# Mutating a nanobody against a LysR family regulator

The target is a LysR family transcriptional regulator from Pseudomonadota, possibly a single domain of it.

Target sequence: MDRFLSIEAFVRVAETRSFAEAARQLGVTNSVVTHRVQQLERFIEAPLFHRSTRHVRLSEVGETYYKQCAEAVCMLTDLTAPMRG

Starting nanobody, numbered sequentially along the chain: QVQLQESGGGLVQAGGSLRLSCAASGRTSDTVATGWFRQAPGKEREFVAAIYTATGAPKYVDSVKGRFTISRDNSKNTVYLEMNSLKPEDTAVYYCGALEYVDRPPDDPRYINYWGQGTQVTVSS

The two are predicted to dock like this:
Amino acid sequence: MDRFLSIEAFVRVAETRSFAEAARQLGVTNSVVTHRVQQLERFIEAPLFHRSTRHVRLSEVGETYYKQCAEAVCMLTDLTAPMRG
Amino acid sequence: QVQLQESGGGLVQAGGSLRLSCAASGRTSDTVATGWFRQAPGKEREFVAAIYTATGAPKYVDSVKGRFTISRDNSKNTVYLEMNSLKPEDTAVYYCGALEYVDRPPDDPRYINYWGQGTQVTVSS
């Protein structure tokens, strides 16, 4: 599992509340986004989204994990910000 | 716990440009997204644009797409709204708002946790 790709997929699904929109923004298929989120859920041993709702909704674990993941994504974005020699 | 201060408003002729700034201070670590909203006299506050803190992903109301650009300077805790090709119907008080919960839409003013005081934008014909 590429953990960063899985975290990125999770963050985008959480922000857009849509696997399809997250897939579009990331330039991948819906199945790739679903797989990456599932891989992350297996790694942390907890669901990140409620299974039984028509709408994409974060679980309590998902809300907590989003804040940790968002911090990591923000730090990586800062590290890769335009670098000038 | 979050204080927001808008600046950059003013009077401009149609077709002109303005840049609004929203400086955030206080406990900003829980902010998920920052948005711009506007309110004309006698109307409800309406969504203009938002940007997510983590990803920098923007969202715009259709009427401003291609004319307005939202951006964020992480080092200054400041969000900007570049407004180009301004029209008289863009005249309003512009507010920035901070959203603390990712499971709430950033384009619905009912879920915004903190508001700034507003800055007036007036576009003359």
């Amino acid at each position: 599992m590429d953990r960063f790709l899985s975290i990125e997929a999770f963050v985008r699904v959480a922000e857009t509340r849509s696997f399809a929109e997250a897939a579009r923004q990331l330039g991948v298929t819906n199945s790739v986004v679903t797989h990456r989120v599932q891989q992350l859920e297996r790694f942390i041993e907890a669901p990140l989204f409620h299974r039984s709702t028509r709408h994409v909704r974060l679980s309590e674990v998902g809300e907590t994990y989003y804040k940790q993941c968002a911090e990591a994504v923000c730090m990586l974005t800062d590290l890769t910000a335009p670098m000038r020699g | 716990q979050v204080q927001l201060q808008e600046s950059g408003g003013g009077l401009v002729q149609a077709g002109g440009s303005l840049r609004l700034s929203c400086a955030a201070s206080g406990r900003t670590s829980d902010t998920v997204a920052t948005g711009w909203f506007r309110q004309a006299p006698g109307k409800e506050r309406e969504f203009v644009a938002a940007i997510y803190t983590a990803t920098g992903a923007p969202k715009y109301v259709d009427s401003v797409k291609g004319r307005f650009t939202i951006s964020r300077d992480n080092s200054k805790n400041t969000v900007y709204l570049e407004m180009n090709s301004l029209k008289p119907e863009d005249t309003a008080v512009y507010y920035c708002g901070a959203l603390e919960y990712v499971d709430r839409p950033p384009d619905d003013p009912r879920y915004i946790n903190y508001w700034g005081q507003g800055t007036q934008v007036t576009v003359s014909s």

All structures and binding outcomes here are computed predictions, not measurements.

1. In the starting design, the first parent, Y52 of the nanobody's CDR2 rests against target E15 and hydrogen-bonds to its backbone. What does Y52G do? Predicted binding is much weaker, and the mutation is dropped. The model cannot place the variant reliably on the target. Glycine has neither a ring to cover E15 nor a hydroxyl to reach its backbone, and it may also loosen the loop.

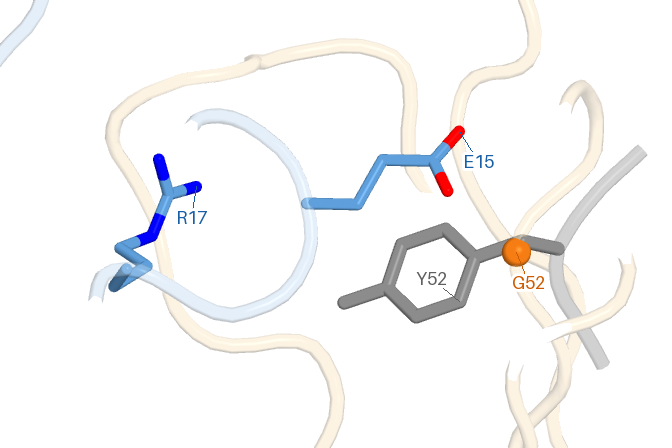
Y52G is shown near target E15 and R17, with the old side chain in gray, the new residue in orange and target residues in blue. Here and below, any dashes link polar atoms that lie close in one sampled model; some don't hold up in repeat predictions, and the text doesn't count them.

2. Binder D103, in CDR3, sits close to target E63, which is also negatively charged. How does D103F fare? It is far less likely to bind, by the model, so the parent stays. No dependable pose emerges. Removing a charge repulsion is evidently not enough, perhaps because a bulky, nonpolar ring is a poor neighbor for a carboxylate.

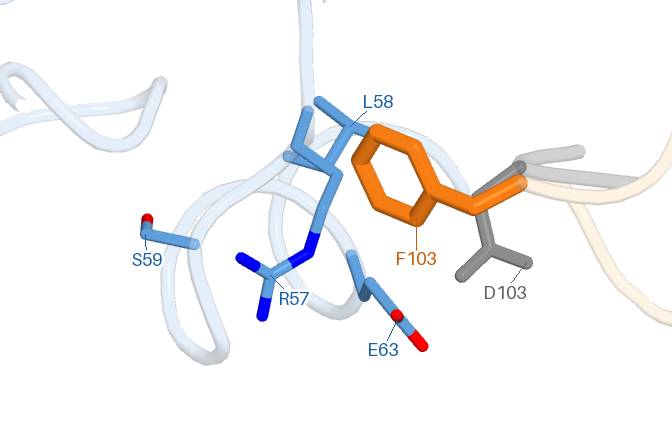
D103F is laid onto the parent's pose beside target R57, L58, S59 and E63.

3. In CDR2, A54 touches target A70, while T55 lies against target R12 and E15 and hydrogen-bonds to E15. What follows from A54D/T55E? The pair is expected to hurt badly and is discarded. The position of the nanobody becomes uncertain. Aspartate would put a charge against nonpolar A70, and glutamate would replace a hydrogen-bond donor with a group that repels E15. Either could be responsible.

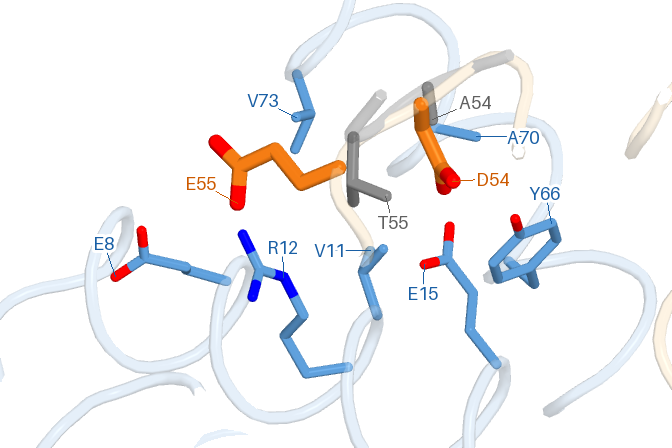
A54D/T55E is laid onto the parent's pose, with target residues including R12, E15 and A70.

4. Y101 in CDR3 has no lasting contact with the target, and D103 still faces the like charge of target E63. What is the effect of Y101N/D103N? This variant is predicted to bind more tightly and becomes the parent. N103 hydrogen-bonds to E63 and to the backbone of target L58, and nestles against R57 and L58. N101 only grazes E63. Elsewhere, binder T55 loses its contact with R12, and binder V102 its contact with E15. An amide is about the size of a carboxylate but is neutral and can donate hydrogen bonds, which plausibly turns a repulsion into an attraction. This trial alone cannot divide the credit between the mutations.

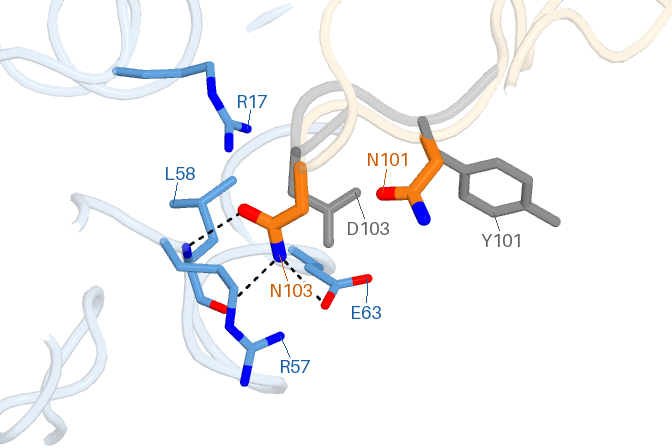
Y101N/D103N is shown with target R17, R57, L58 and E63.

5. Binder Y52 holds target E15, and binder N103 now bonds to target L58 and E63. What happens with Y52A/N103D? Predicted binding falls sharply, and neither mutation is kept. The model finds no convincing arrangement for the complex. Alanine is too short to stand in for tyrosine, and aspartate brings back a negative charge beside E63, so separate parts of the interface probably suffer together.

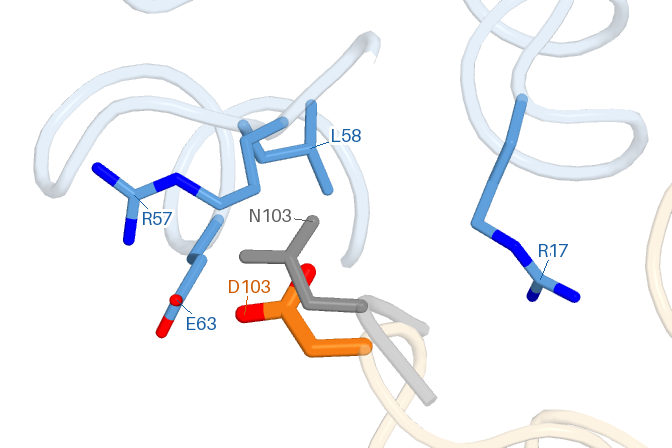
The N103D mutation of this pair is shown with target R17, R57, L58 and E63.

6. A57 in CDR2 just brushes target E15. How does A57G compare with the parent? Predicted binding is about the same, and the parent is retained. G57 makes no persistent contact, while binder T55 regains its contact with target R12. The methyl group of alanine seems to contribute little here.

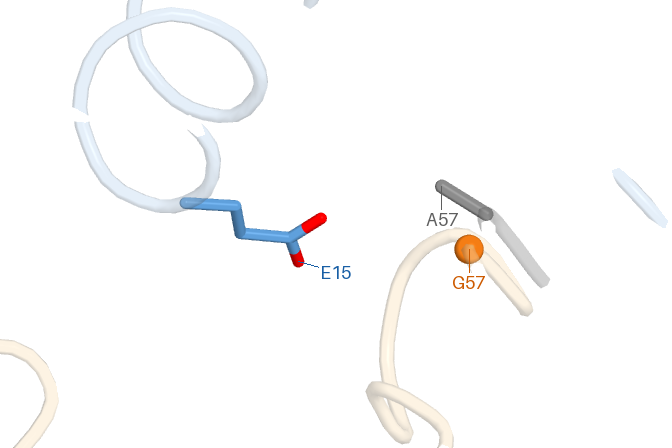
A57G is shown beside target E15.

7. Binder Y52 lies against target E15, an acidic residue, and bonds to its backbone. What does Y52R bring? The variant is predicted to bind far more weakly and is set aside. It has no well-defined pose. Arginine could in principle pair with glutamate, but a flexible, charged chain apparently cannot replace a flat ring with a hydroxyl at its tip. Together with the glycine result, this suggests that the site depends on the shape of tyrosine and its backbone hydrogen bond.

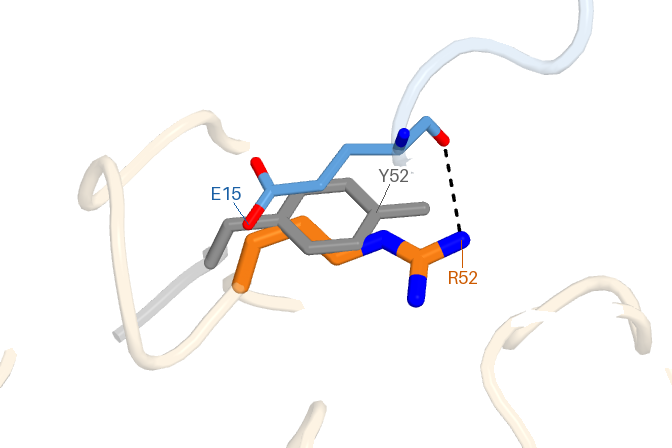
Y52R is shown beside target E15.

8. Binder A57 has only its faint contact with target E15, and N113 in CDR3 has no regular partner on the target. Where does A57G/N113D leave the design? It is about as likely to bind as the parent, by the model, and is not carried forward. Neither G57 nor D113 settles against the target. Since A57G alone is also neutral, the added charge at 113 appears to matter little, presumably because it lies outside the interface.

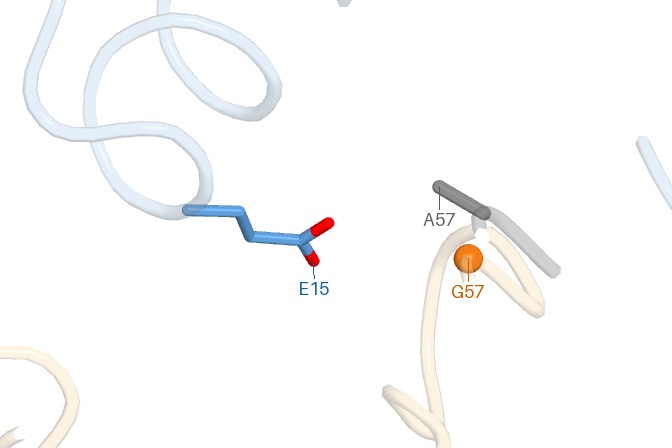
The A57G mutation of this pair is shown beside target E15.

9. Binder N103 touches target R57 and L58, with hydrogen bonds to E63 and the L58 backbone. What does N103D do by itself? It is expected to hurt, so asparagine stays. D103 still touches L58, but loses R57 and both hydrogen bonds, and again puts a negative charge near E63. Binder T55 recovers target R12, and binder V102 recovers E15 and gains a backbone hydrogen bond to R17, but these do not make up the loss. With N101 held constant, this trial isolates the advantage of amide over acid at 103. The decline is milder than in trial 5, which suggests that Y52A does harm of its own there.

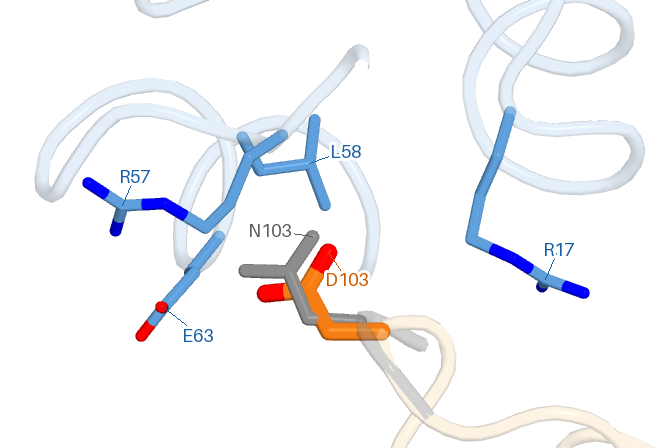
N103D is shown with target R17, R57, L58 and E63.

10. V32 in CDR1 sits against the ring of target Y66. How does V32L turn out? Predicted binding is much weaker, and valine is kept. The model no longer docks the nanobody with any certainty. Leucine is also hydrophobic, but it is longer and branches farther from the backbone, so it may not fit the space beside Y66.

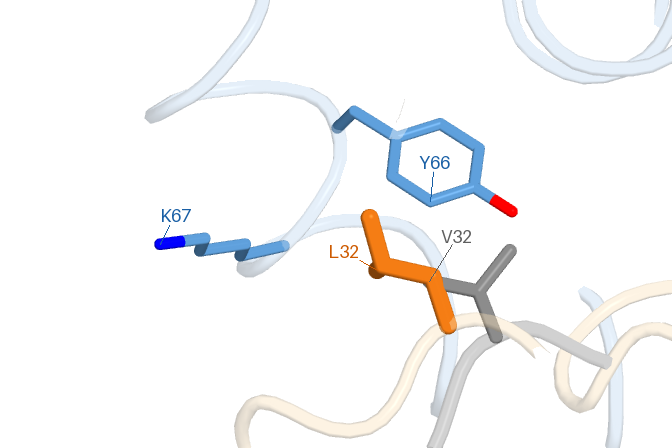
V32L is shown with target Y66 and K67.

11. Binder V32 contacts target Y66, and binder T55 both touches and hydrogen-bonds to target E15. What comes of V32I/T55P? The variant is far less likely to bind, by the model, and is dropped. No trustworthy pose is available to inspect. Isoleucine adds bulk where leucine is poorly tolerated, while proline removes the threonine hydroxyl and constrains the CDR2 backbone. Their effects cannot be separated.

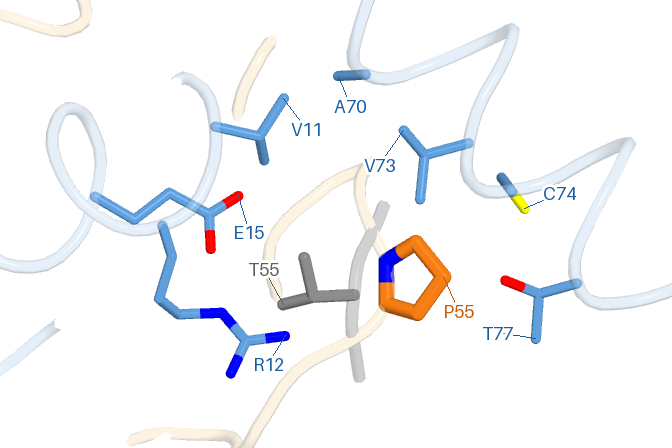
The T55P mutation of this pair is shown with target residues including R12, E15 and V73.

12. Binder T55 bonds to target E15, while R104 in CDR3 makes only glancing contact with target R17. What is the result of T55V/R104I? The pair is expected to hurt greatly, and the parent stands. The complex has no reliable predicted arrangement. Valine has nearly the shape of threonine but cannot form its side-chain hydrogen bond, which is one plausible cause. Replacing charged R104 with isoleucine could also disturb CDR3.

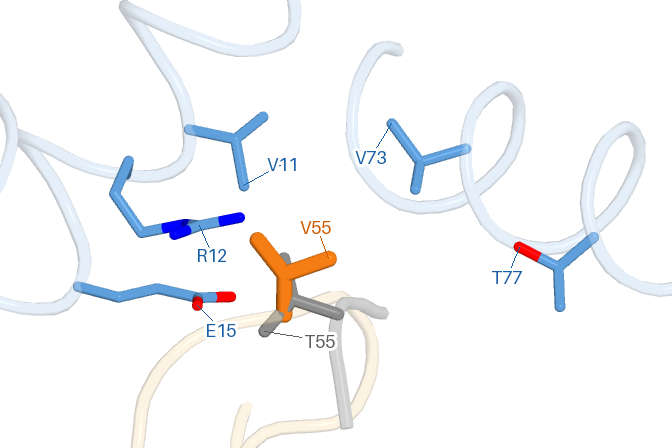
The T55V mutation of this pair is shown with target V11, R12, E15, V73 and T77.

13. The small side chain of binder A54 touches target A70. What does A54W change? Predicted binding is essentially unchanged, so the parent keeps its alanine. W54 spreads across target Y66, K67, A70, E71 and C74, and the backbone of binder S29 gains a hydrogen bond to K67. There is evidently room for a large ring along this helix. The contacts do not explain why the broader coverage brings no benefit.

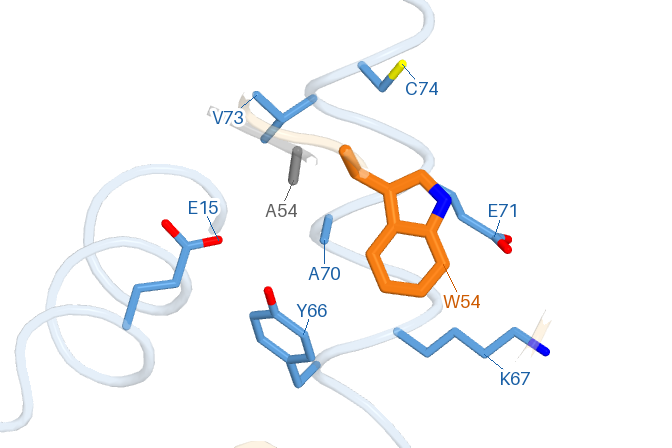
A54W is shown with target residues including Y66, K67, A70, E71 and C74.

14. In CDR2, T55 hydrogen-bonds to target E15, and A57 lightly touches the same residue. How does T55Y/A57Y fare? It is predicted to bind much more weakly and is not kept. Y55 reaches target E8, V11, R12 and V73, with a backbone hydrogen bond to E15, and Y57 lies against target T16 and Q25. These new contacts do not account for the decline. Losing the short threonine side chain may matter, or the rings may strain the loop, but neither mutation is tested alone.

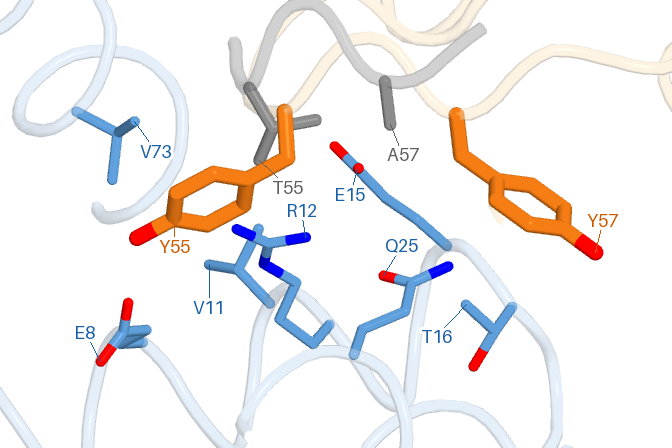
T55Y/A57Y is shown with target residues including V11, R12, E15, T16 and Q25.

15. Binder N103 fits against target R57 and L58 and bonds to the L58 backbone and E63. What happens with N103Y? Predicted binding drops steeply, and the parent is unchanged. The model cannot settle on a placement. Tyrosine can donate a hydrogen bond, but its hydroxyl sits much farther out than the asparagine amide, and its ring probably crowds the site.

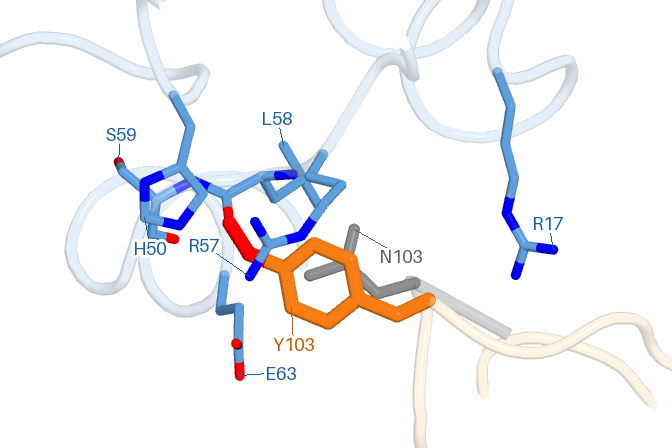
N103Y is shown with target residues including R57, L58 and E63.

16. Starting again from binder N103 and its hydrogen bonds to target L58 and E63, what does N103W do? The variant is much less likely to bind, by the model, and is discarded. Its pose is likewise unresolved. Phenylalanine, tyrosine and tryptophan all fare poorly here, and aspartate trails asparagine. The simplest reading is that this position needs a compact, neutral side chain able to donate hydrogen bonds.

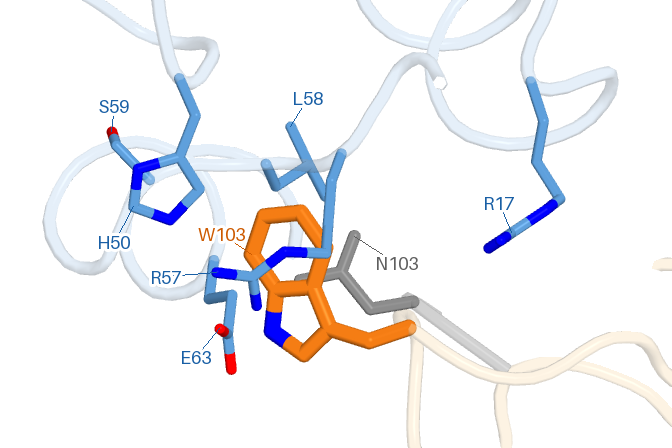
N103W is laid onto the parent's pose, with target residues including R57, L58 and E63.

17. T53 in CDR2 makes only slight contact with target C74. What is the effect of T53W? Predicted binding is stronger, and the mutation is kept. W53 itself still only skims C74, while binder S29 in CDR1 comes to rest against target K67. The direct contacts of the tryptophan do not explain the gain. It may act indirectly, by changing how CDR1 and CDR2 sit against the target.

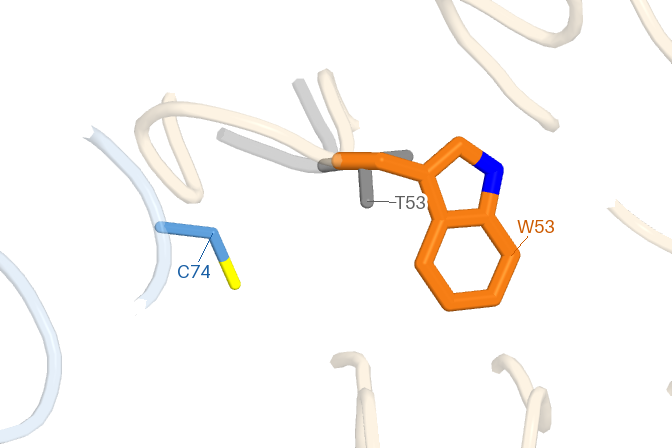
T53W is shown beside target C74.

The best design overall is T53W/Y101N/D103N. It is far more likely to bind than the starting nanobody, by the model, although its predicted interface is only moderately confident.

Final sequence: QVQLQESGGGLVQAGGSLRLSCAASGRTSDTVATGWFRQAPGKEREFVAAIYWATGAPKYVDSVKGRFTISRDNSKNTVYLEMNSLKPEDTAVYYCGALENVNRPPDDPRYINYWGQGTQVTVSS

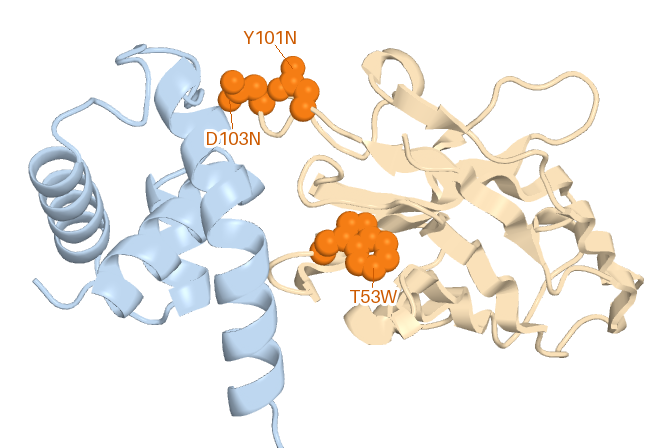
The final complex is shown with the target in pale blue, the binder in pale orange and the side chains that differ from the start as orange spheres.

In the final model, CDR2 holds the target's first helix, with Y52 bonding to the backbone of E15 and T55 bonding to E15 and touching R12. CDR3 covers the neighboring patch, where V102 contacts target A14, L58 and Y66, and N103 engages R57, L58 and E63. Along the later helix, binder V32 meets Y66, S29 touches K67, and A54 lies against A70 and V73 with a backbone hydrogen bond to C74. Binder D30 and framework R72 form salt bridges with target K67 and D78, respectively, though neither is tested by mutation.

The predictions favor tyrosine at binder position 52, a compact neutral amide at 103, and valine at 32. They also favor keeping threonine at 55, with the caveat that every replacement there comes with a second mutation. Tryptophan is favored at 53 for reasons that remain unclear, and is merely tolerated at 54, as are glycine at 57 and aspartate at 113. The separate value of N101 is unknown. The predictions argue against an acid or an aromatic ring facing target E63, a longer side chain against Y66, and the loss of the tyrosine that holds E15. Broader contact alone does not bring stronger predicted binding, and this target appears to prefer side chains that fit closely and place their hydrogen bonds well.